The target is a helix-hairpin-helix DNA-binding motif class 1 domain-containing protein from Streptococcaceae.

Target sequence: MRLTSTTGKLNINKASLSELQEISGIGAKRAQDIIDTRDSRGGFKKLEDLKEVSGIGEKTLERLKEAIRLD

Starting antibody Fv, numbered sequentially along each chain: VH: EVQLVESGGGLVQPGGSLRLSCAASGFTFDDSYMHWVRQAPGKGLEWVAYITPVTGRTYYADSVKGRFTISADTSKNTAYLQMNSLRAEDTAVYYCARSSIGSIKRASVFDYWGQGTLVTVSS VL: DIQMTQSPSSLSASVGDRVTITCRASQSNEYLFAWYQQKPGKAPKLLIYSADTLESGVPSRFSGSRSGTDFTLTISSLQPEDFATYYCQQPDGFTYTFGQGTKVEIK

Here is the predicted structure of the unmutated complex.
Amino acid sequence: MRLTSTTGKLNINKASLSELQEISGIGAKRAQDIIDTRDSRGGFKKLEDLKEVSGIGEKTLERLKEAIRLD
Amino acid sequence: EVQLVESGGGLVQPGGSLRLSCAASGFTFDDSYMHWVRQAPGKGLEWVAYITPVTGRTYYADSVKGRFTISADTSKNTAYLQMNSLRAEDTAVYYCARSSIGSIKRASVFDYWGQGTLVTVSS
Amino acid sequence: DIQMTQSPSSLSASVGDRVTITCRASQSNEYLFAWYQQKPGKAPKLLIYSADTLESGVPSRFSGSRSGTDFTLTISSLQPEDFATYYCQQPDGFTYTFGQGTKVEIK
Repeated sequence: MRLTSTTGKLNINKASLSELQEISGIGAKRAQDIIDTRDSRGGFKKLEDLKEVSGIGEKTLERLKEAIRLD
Repeated sequence: EVQLVESGGGLVQPGGSLRLSCAASGFTFDDSYMHWVRQAPGKGLEWVAYITPVTGRTYYADSVKGRFTISADTSKNTAYLQMNSLRAEDTAVYYCARSSIGSIKRASVFDYWGQGTLVTVSS
Repeated sequence: DIQMTQSPSSLSASVGDRVTITCRASQSNEYLFAWYQQKPGKAPKLLIYSADTLESGVPSRFSGSRSGTDFTLTISSLQPEDFATYYCQQPDGFTYTFGQGTKVEIK
């Protein structure tokens, strides 16, 4: 499994369950919660919206920004 | 062929309990959100609850919180609705329906529905 | 909470008529909006998703559109099989709201 190619960062609105789990600290349950929140919103509009996902606070978000992007 | 088959409806007294089942086939159950939607006789559609079967995470309409519990058994491709403390206003046809996980455009829509099971709450 | 007002509640029309049904929402998740058809004794059937995208197998006489928080279902030339009740729907966070329905009857 690989991150998307444009910047080495994973597009959070297109990432699969398995791709999300390749991010350090993201297990299957958290990855599914990310997808569920994405689905309920019709996509994330900004990376800060990820804090709506249970278990993603400011520290976790700052770590995720190293691995994810928004187009 | 996608199929959703509800069962477990019937006549029950106020204050009683009933458990509905929705047996699913023809699709990957773990790729779906499972919903219950009800329709009182002569009335419109009311969304009731949904579950993410792979995590067990659930959400409910305010009208049923604390009384109804949605659950799923992924090994049996089946969703359930446990209805407790039933009231006359819970009388309805109960449909199960699905939506797709991970498809932003389609995750909020119910693309397949069962034929429904009637629940009548009456003395 | 999102309020949805569907209008009209009912209408009478003849085969061949152009029919327009409107759903006004107090808020919108942009294009997370759907239309369903329901015939008596049957489950609802998805017609339109993403406000304006036709579900596979649905005849092209059905179309959907959005202007701000006003959503419209149009049947360009009503057919005998289109006499049914129509519902709009959108998510409200992790919950869902349907309009109250529009019954389309034979004049």

All structures and binding effects described here are computed predictions, not measurements.

Is heavy-chain T52I harmful or helpful? Very harmful, the prediction suggests. In the starting design, this CDR-H2 threonine lies against target Q32 and hydrogen-bonds to target D36. Isoleucine keeps the branched shape but has no hydroxyl, so it probably leaves that aspartate short of a partner. The variant cannot be placed reliably on the target, and the starting design remains the incumbent.

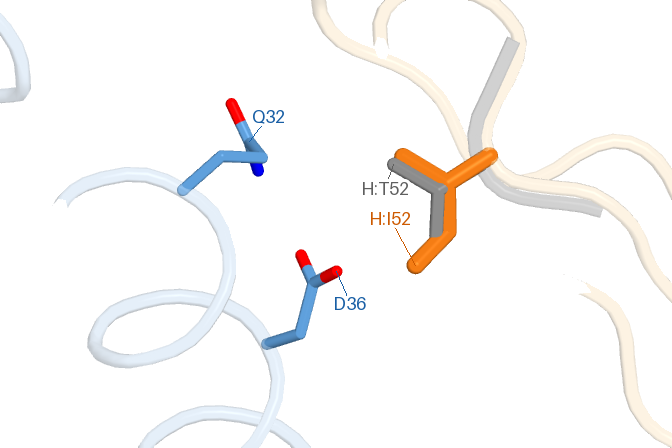
Heavy-chain T52I is overlaid on the earlier pose beside target Q32 and D36, with the old side chain gray, the new one orange and target residues blue. Here and below, any dashes link polar atoms that lie close in one sampled model; only those that persist from model to model count as bonds in the text.

How should the heavy-chain G102K variant rank against the incumbent in binding the target? Far below it, as modelled. G102, in CDR-H3, hydrogen-bonds through its backbone to target D39. Lysine might seem a natural partner for an aspartate, but the variant has no dependable binding geometry. The loop may need glycine's small size or flexibility to bring its backbone so close.

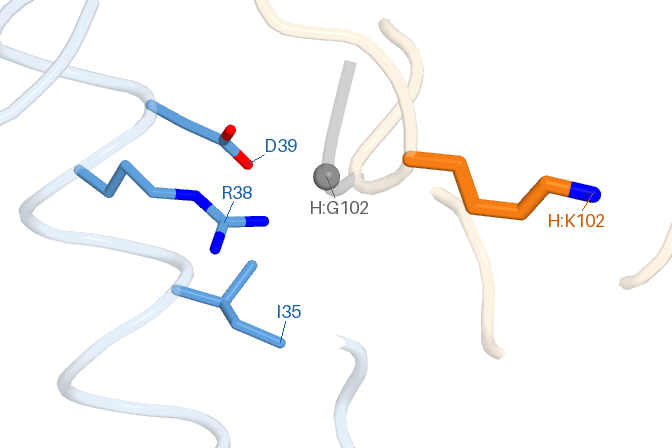
Heavy-chain G102K is overlaid on the earlier pose, with target I35, R38 and D39.

Would the heavy-chain G102Q variant hurt the binder's grip on the target? Yes, it is predicted to weaken binding greatly. Glutamine is neutral, yet it too leaves the complex uncertain, so lysine's charge is unlikely to be the whole problem. Both add a long side chain where glycine's backbone meets target D39.

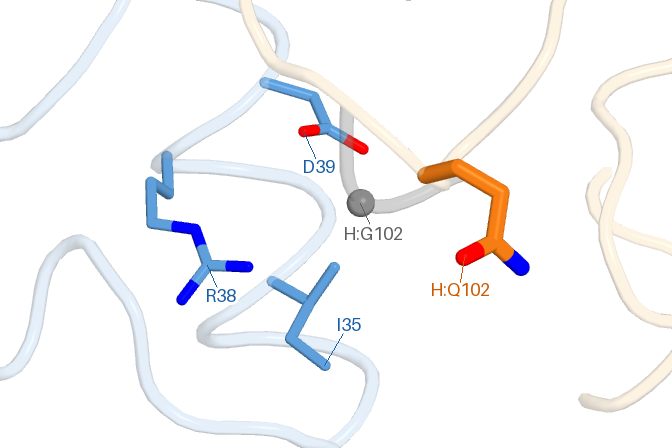
Heavy-chain G102Q is overlaid on the earlier pose, with target I35, R38 and D39.

True or false: light-chain D92Y would cost the binder some of its binding. False; it gains predicted binding. Neither residue at this CDR-L3 position touches the target steadily, and the only contact change is that heavy-chain I104 loses touch with target N13. The contacts do not explain the gain, though removing a negative charge or altering the loop's shape could contribute. D92Y is carried forward in the new incumbent.

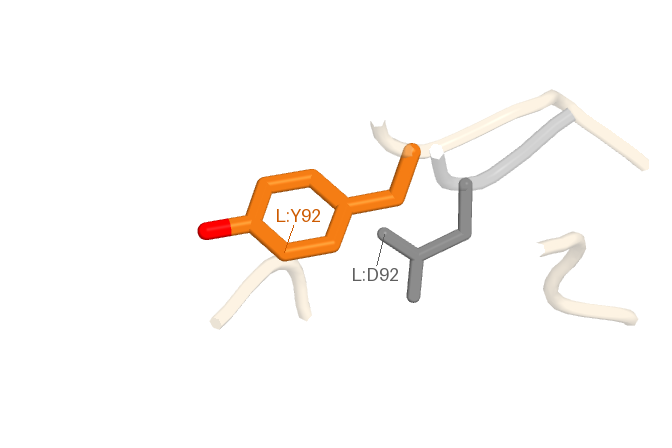
Light-chain D92Y is shown, with no target residue near enough to draw.

How does binding shift, if at all, with heavy-chain K105E? It shifts sharply downward in the prediction. K105, in CDR-H3, has no lasting contact with the target, and the glutamate variant settles into no trustworthy pose. Reversing the charge may disturb the loop or make it less suited to a surface bearing target D33, D36 and D39, but no direct contact accounts for the loss.

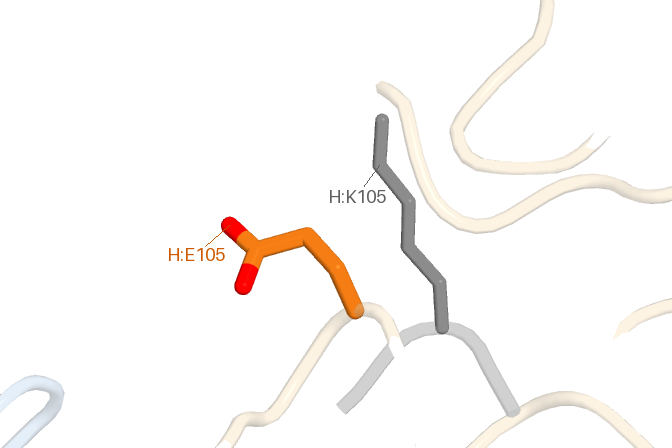
Heavy-chain K105E is shown, with no target residue within drawing range.

Is heavy-chain R57H harmful or helpful? Harmful, according to the model. This CDR-H2 arginine forms a salt bridge with target D33 while sitting near the like charge of target K29. Histidine is shorter and mostly neutral, so it could ease the repulsion but would probably surrender the bridge. Its placement is uncertain, and the result suggests that the bridge is worth the awkward neighbor.

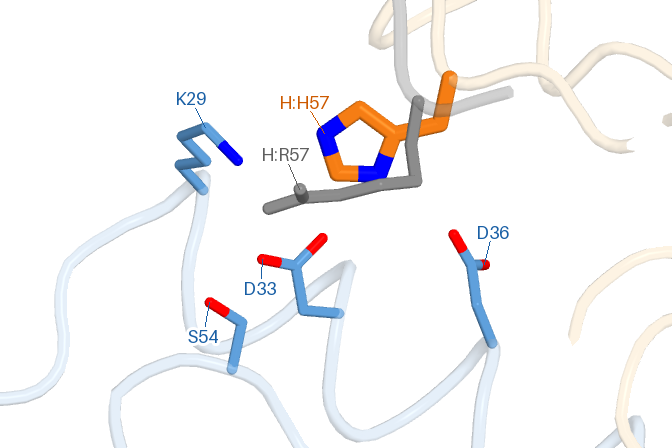
Heavy-chain R57H is shown with target K29, D33, D36 and S54.

Where should the light-chain L32V variant rank against the incumbent? Far below it in predicted binding. L32, in CDR-L1, rests against target R41 and G42, where a helix gives way to a loop. Valine is also hydrophobic, but it is shorter and branches next to the backbone, so it may fail to fill the same space. No reliable arrangement of the complex emerges.

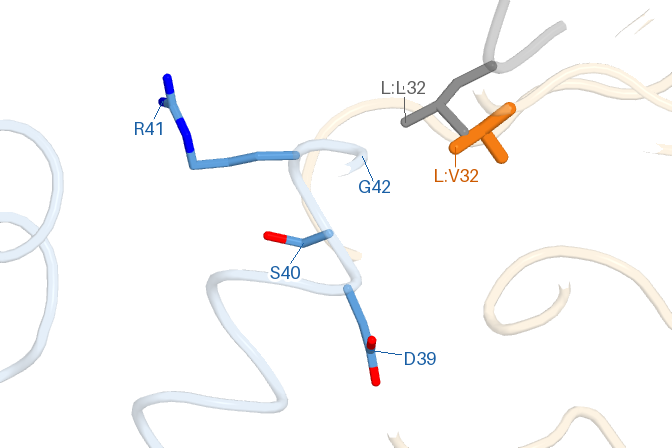
Light-chain L32V is shown with target D39, S40, R41 and G42.

Would heavy-chain I101L hurt the binder's grip? Yes, weaker binding is expected. I101, in CDR-H3, only grazes target Q32, I35 and D39. Leucine has the same size with its branch moved outward, yet the variant's position on the target becomes doubtful. Such light contacts explain little, although isoleucine's shape may help position the neighboring heavy-chain G102.

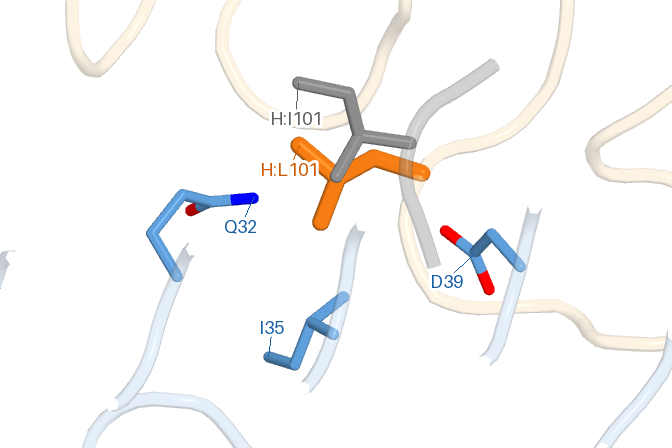
Heavy-chain I101L is shown with target Q32, I35 and D39.

True or false: light-chain L32I would cost the binder some of its binding. True, predicted binding is lost, though less than with valine. Isoleucine matches leucine's volume but shares valine's early branch, and again the pose is unresolved. Together, the two variants suggest that both size and shape matter against target R41 and G42.

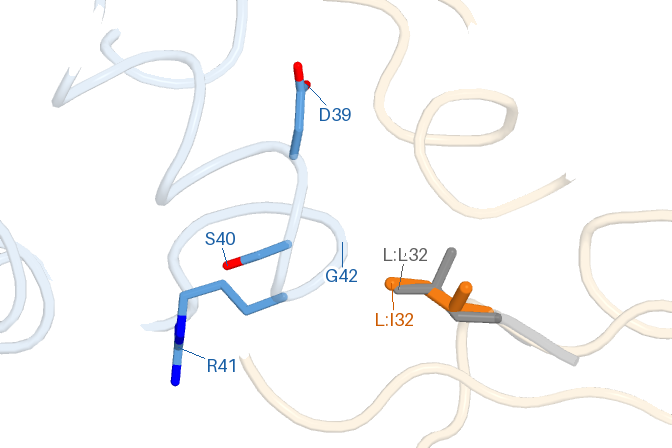
Light-chain L32I is shown with target D39, S40, R41 and G42.

Which way, if any, does binding move with heavy-chain G102P? Steeply downward, as computed. Proline restricts the backbone and lacks the amide hydrogen that glycine can offer to a carboxylate such as target D39. The model cannot place this variant with confidence, which fits a need for an unhindered backbone here.

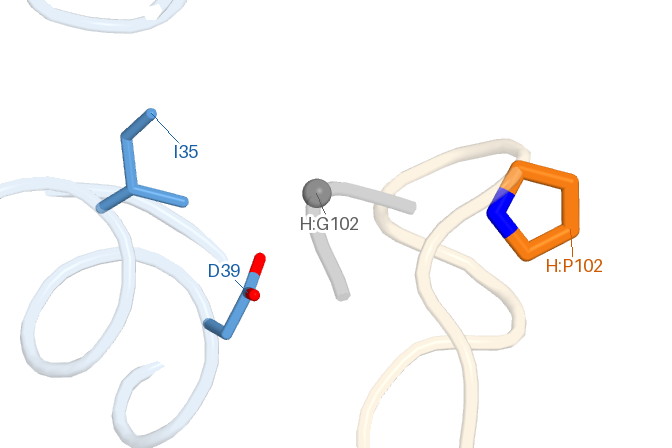
Heavy-chain G102P is overlaid on the earlier pose, with target I35 and D39.

Is heavy-chain G102T harmful or helpful? Strongly harmful, by prediction. Threonine is fairly small and could in principle hydrogen-bond to target D39, but it also yields no convincing complex. Charged, neutral, cyclic and branched replacements all fare badly, so the likeliest common cause is that this site needs glycine's compactness or backbone freedom.

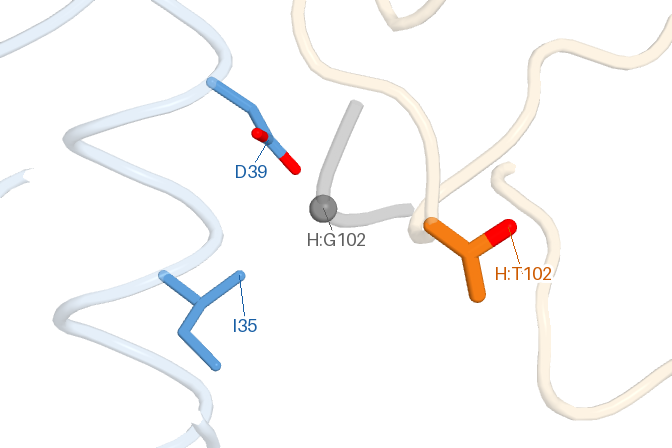
Heavy-chain G102T is overlaid on the earlier pose, with target I35 and D39.

How should the heavy-chain I101K variant rank against the incumbent? Below it in modelled binding. Where isoleucine only brushes the target, lysine hydrogen-bonds to target Q32, lies along I35 and forms a salt bridge with D36. Heavy-chain T55 also gains a hydrogen bond to target D36, and heavy-chain I104 regains target N13.

However, heavy-chain T52 loses both its hydrogen bond to target D36 and its contact with Q32, and heavy-chain V54 loses target Q32 as well. Lysine seems to compete for partners that CDR-H2 already serves, and like leucine it may shape CDR-H3 less well. New contacts have to be weighed against those they displace.

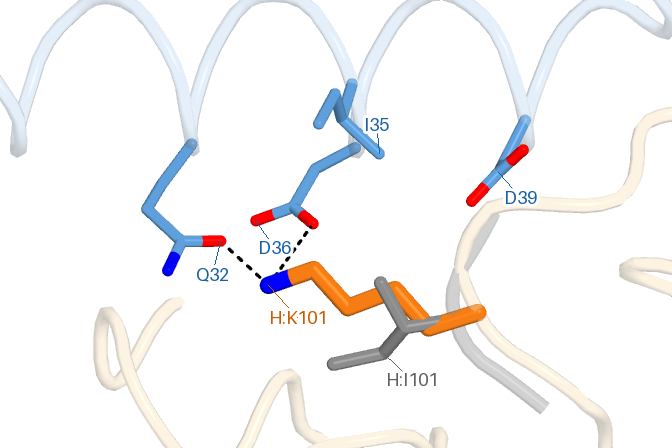
Heavy-chain I101K is shown with target Q32, I35, D36 and D39.

Would light-chain E30P hurt the binder's grip on the target? No, it is predicted to improve it. The CDR-L1 glutamate has only a glancing contact with target K45, proline has no steady contact, and light-chain L32 loses its contact with target R41. These changes do not account for the gain; proline may instead stiffen the loop in a useful shape. E30P joins D92Y in the incumbent.

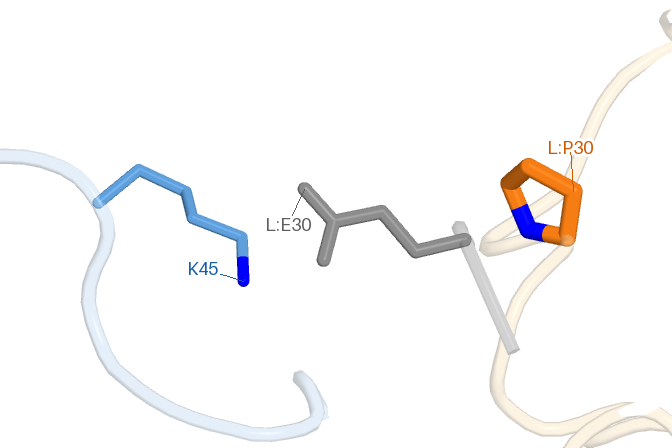
Light-chain E30P is shown with target K45.

True or false: heavy-chain I101T would cost the binder some of its binding. True, the model expects a loss. Threonine skims target Q32, D36 and D39, whereas isoleucine skims Q32, I35 and D39. It keeps the early branch but is smaller and more polar. Taken with leucine and lysine, this suggests that the site favors isoleucine's combination of shape and hydrophobic bulk.

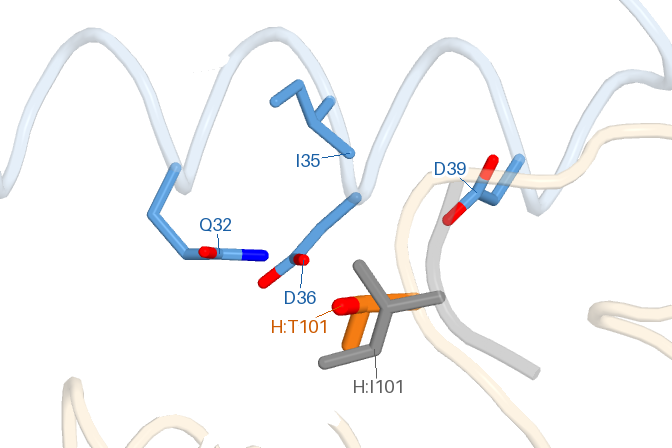
Heavy-chain I101T is shown with target Q32, I35, D36 and D39.

How does binding shift, if at all, with light-chain P91N? It shifts strongly upward in the prediction. The CDR-L3 proline scarcely reaches target S40, whereas asparagine hydrogen-bonds to that residue's backbone. An amide suits the end of a helix, where backbone carbonyls often lack partners. Heavy-chain T55 also gains contact with target K29, and light-chain L32 recovers target R41, so a better overall seating may contribute. P91N is carried forward with D92Y and E30P.

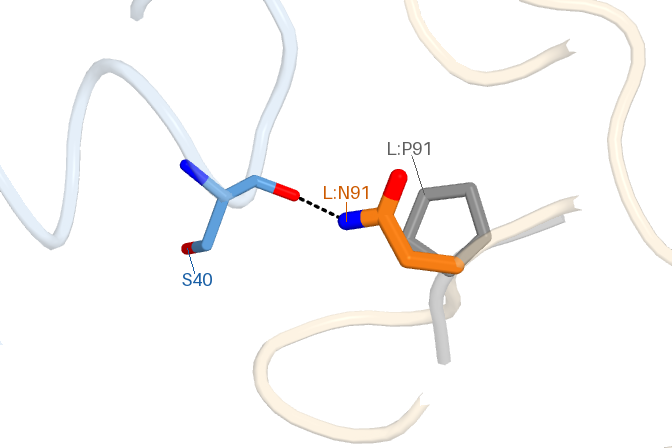
Light-chain P91N is shown with target S40.

Is heavy-chain S100P harmful or helpful? Neither, apparently: predicted binding stays about level. Serine and proline both make only marginal contact with target D39. This CDR-H3 position seems to need no hydroxyl and to tolerate a constrained backbone, unlike heavy-chain G102 nearby. With no clear gain, the incumbent keeps its serine.

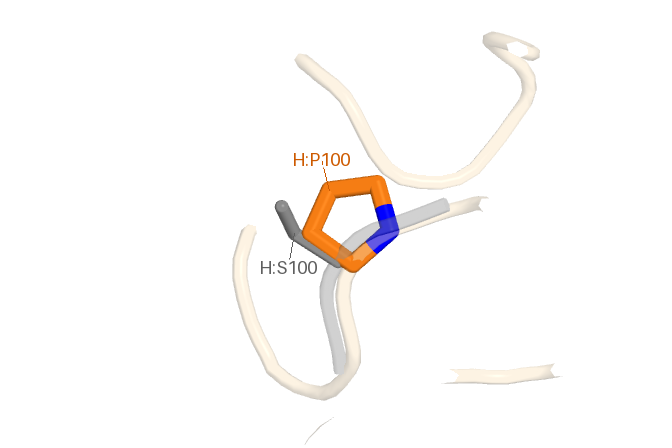
Heavy-chain S100P is shown, with no target residue close enough to include.

The best design overall carries light-chain E30P, P91N and D92Y with an unchanged heavy chain. Its predicted binding is far better than that of the starting design, and its interface is modelled with confidence.

Final sequence: VH: EVQLVESGGGLVQPGGSLRLSCAASGFTFDDSYMHWVRQAPGKGLEWVAYITPVTGRTYYADSVKGRFTISADTSKNTAYLQMNSLRAEDTAVYYCARSSIGSIKRASVFDYWGQGTLVTVSS VL: DIQMTQSPSSLSASVGDRVTITCRASQSNPYLFAWYQQKPGKAPKLLIYSADTLESGVPSRFSGSRSGTDFTLTISSLQPEDFATYYCQQNYGFTYTFGQGTKVEIK

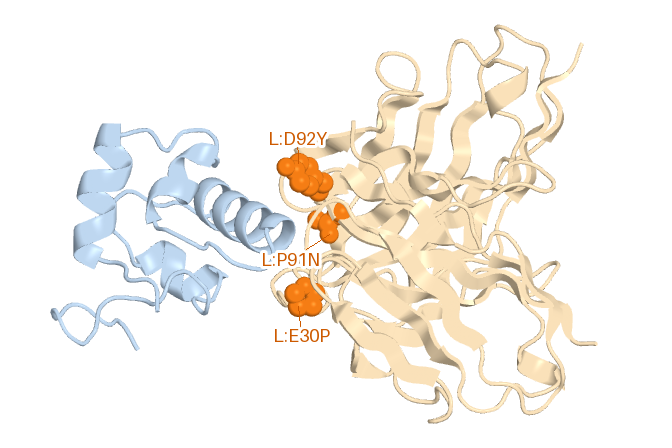
The whole final complex is shown with the target pale blue, the binder pale orange and the side chains that differ from the start as orange spheres.

The predictions favor a binder that meets the acidic face of the target's helix with hydrogen-bond donors and a well-placed positive charge. On the heavy chain, Y33 offers its hydroxyl and ring to target D36 and D39, T52 offers a hydroxyl to D36, and R57 pairs with D33. Heavy-chain G102 brings its backbone to target D39, with the small A107 alongside. Close-fitting side chains complete this half: heavy-chain T52, V54 and T55 cover target Q32, while heavy-chain I104 lies against target N13, R38, G42 and G43.

At the end of the helix, the predictions favor light-chain amides and well-shaped nonpolar surfaces. Light-chain N91 and N29 hydrogen-bond to the backbones of target S40 and R41, respectively. Light-chain L32 covers target R41 and G42, light-chain Y31 adjoins target G42, and light-chain F94 rests on target T37 and S40. Proline at light-chain 30 and tyrosine at light-chain 92 are also favored, despite having no steady target contact.

The same predictions argue against replacing heavy-chain G102, removing the hydroxyl of heavy-chain T52 or the charge of heavy-chain R57, and reversing the charge of heavy-chain K105. They also discourage seemingly conservative swaps at light-chain L32 and heavy-chain I101, and new contacts that come at the expense of CDR-H2's hold on target Q32 and D36.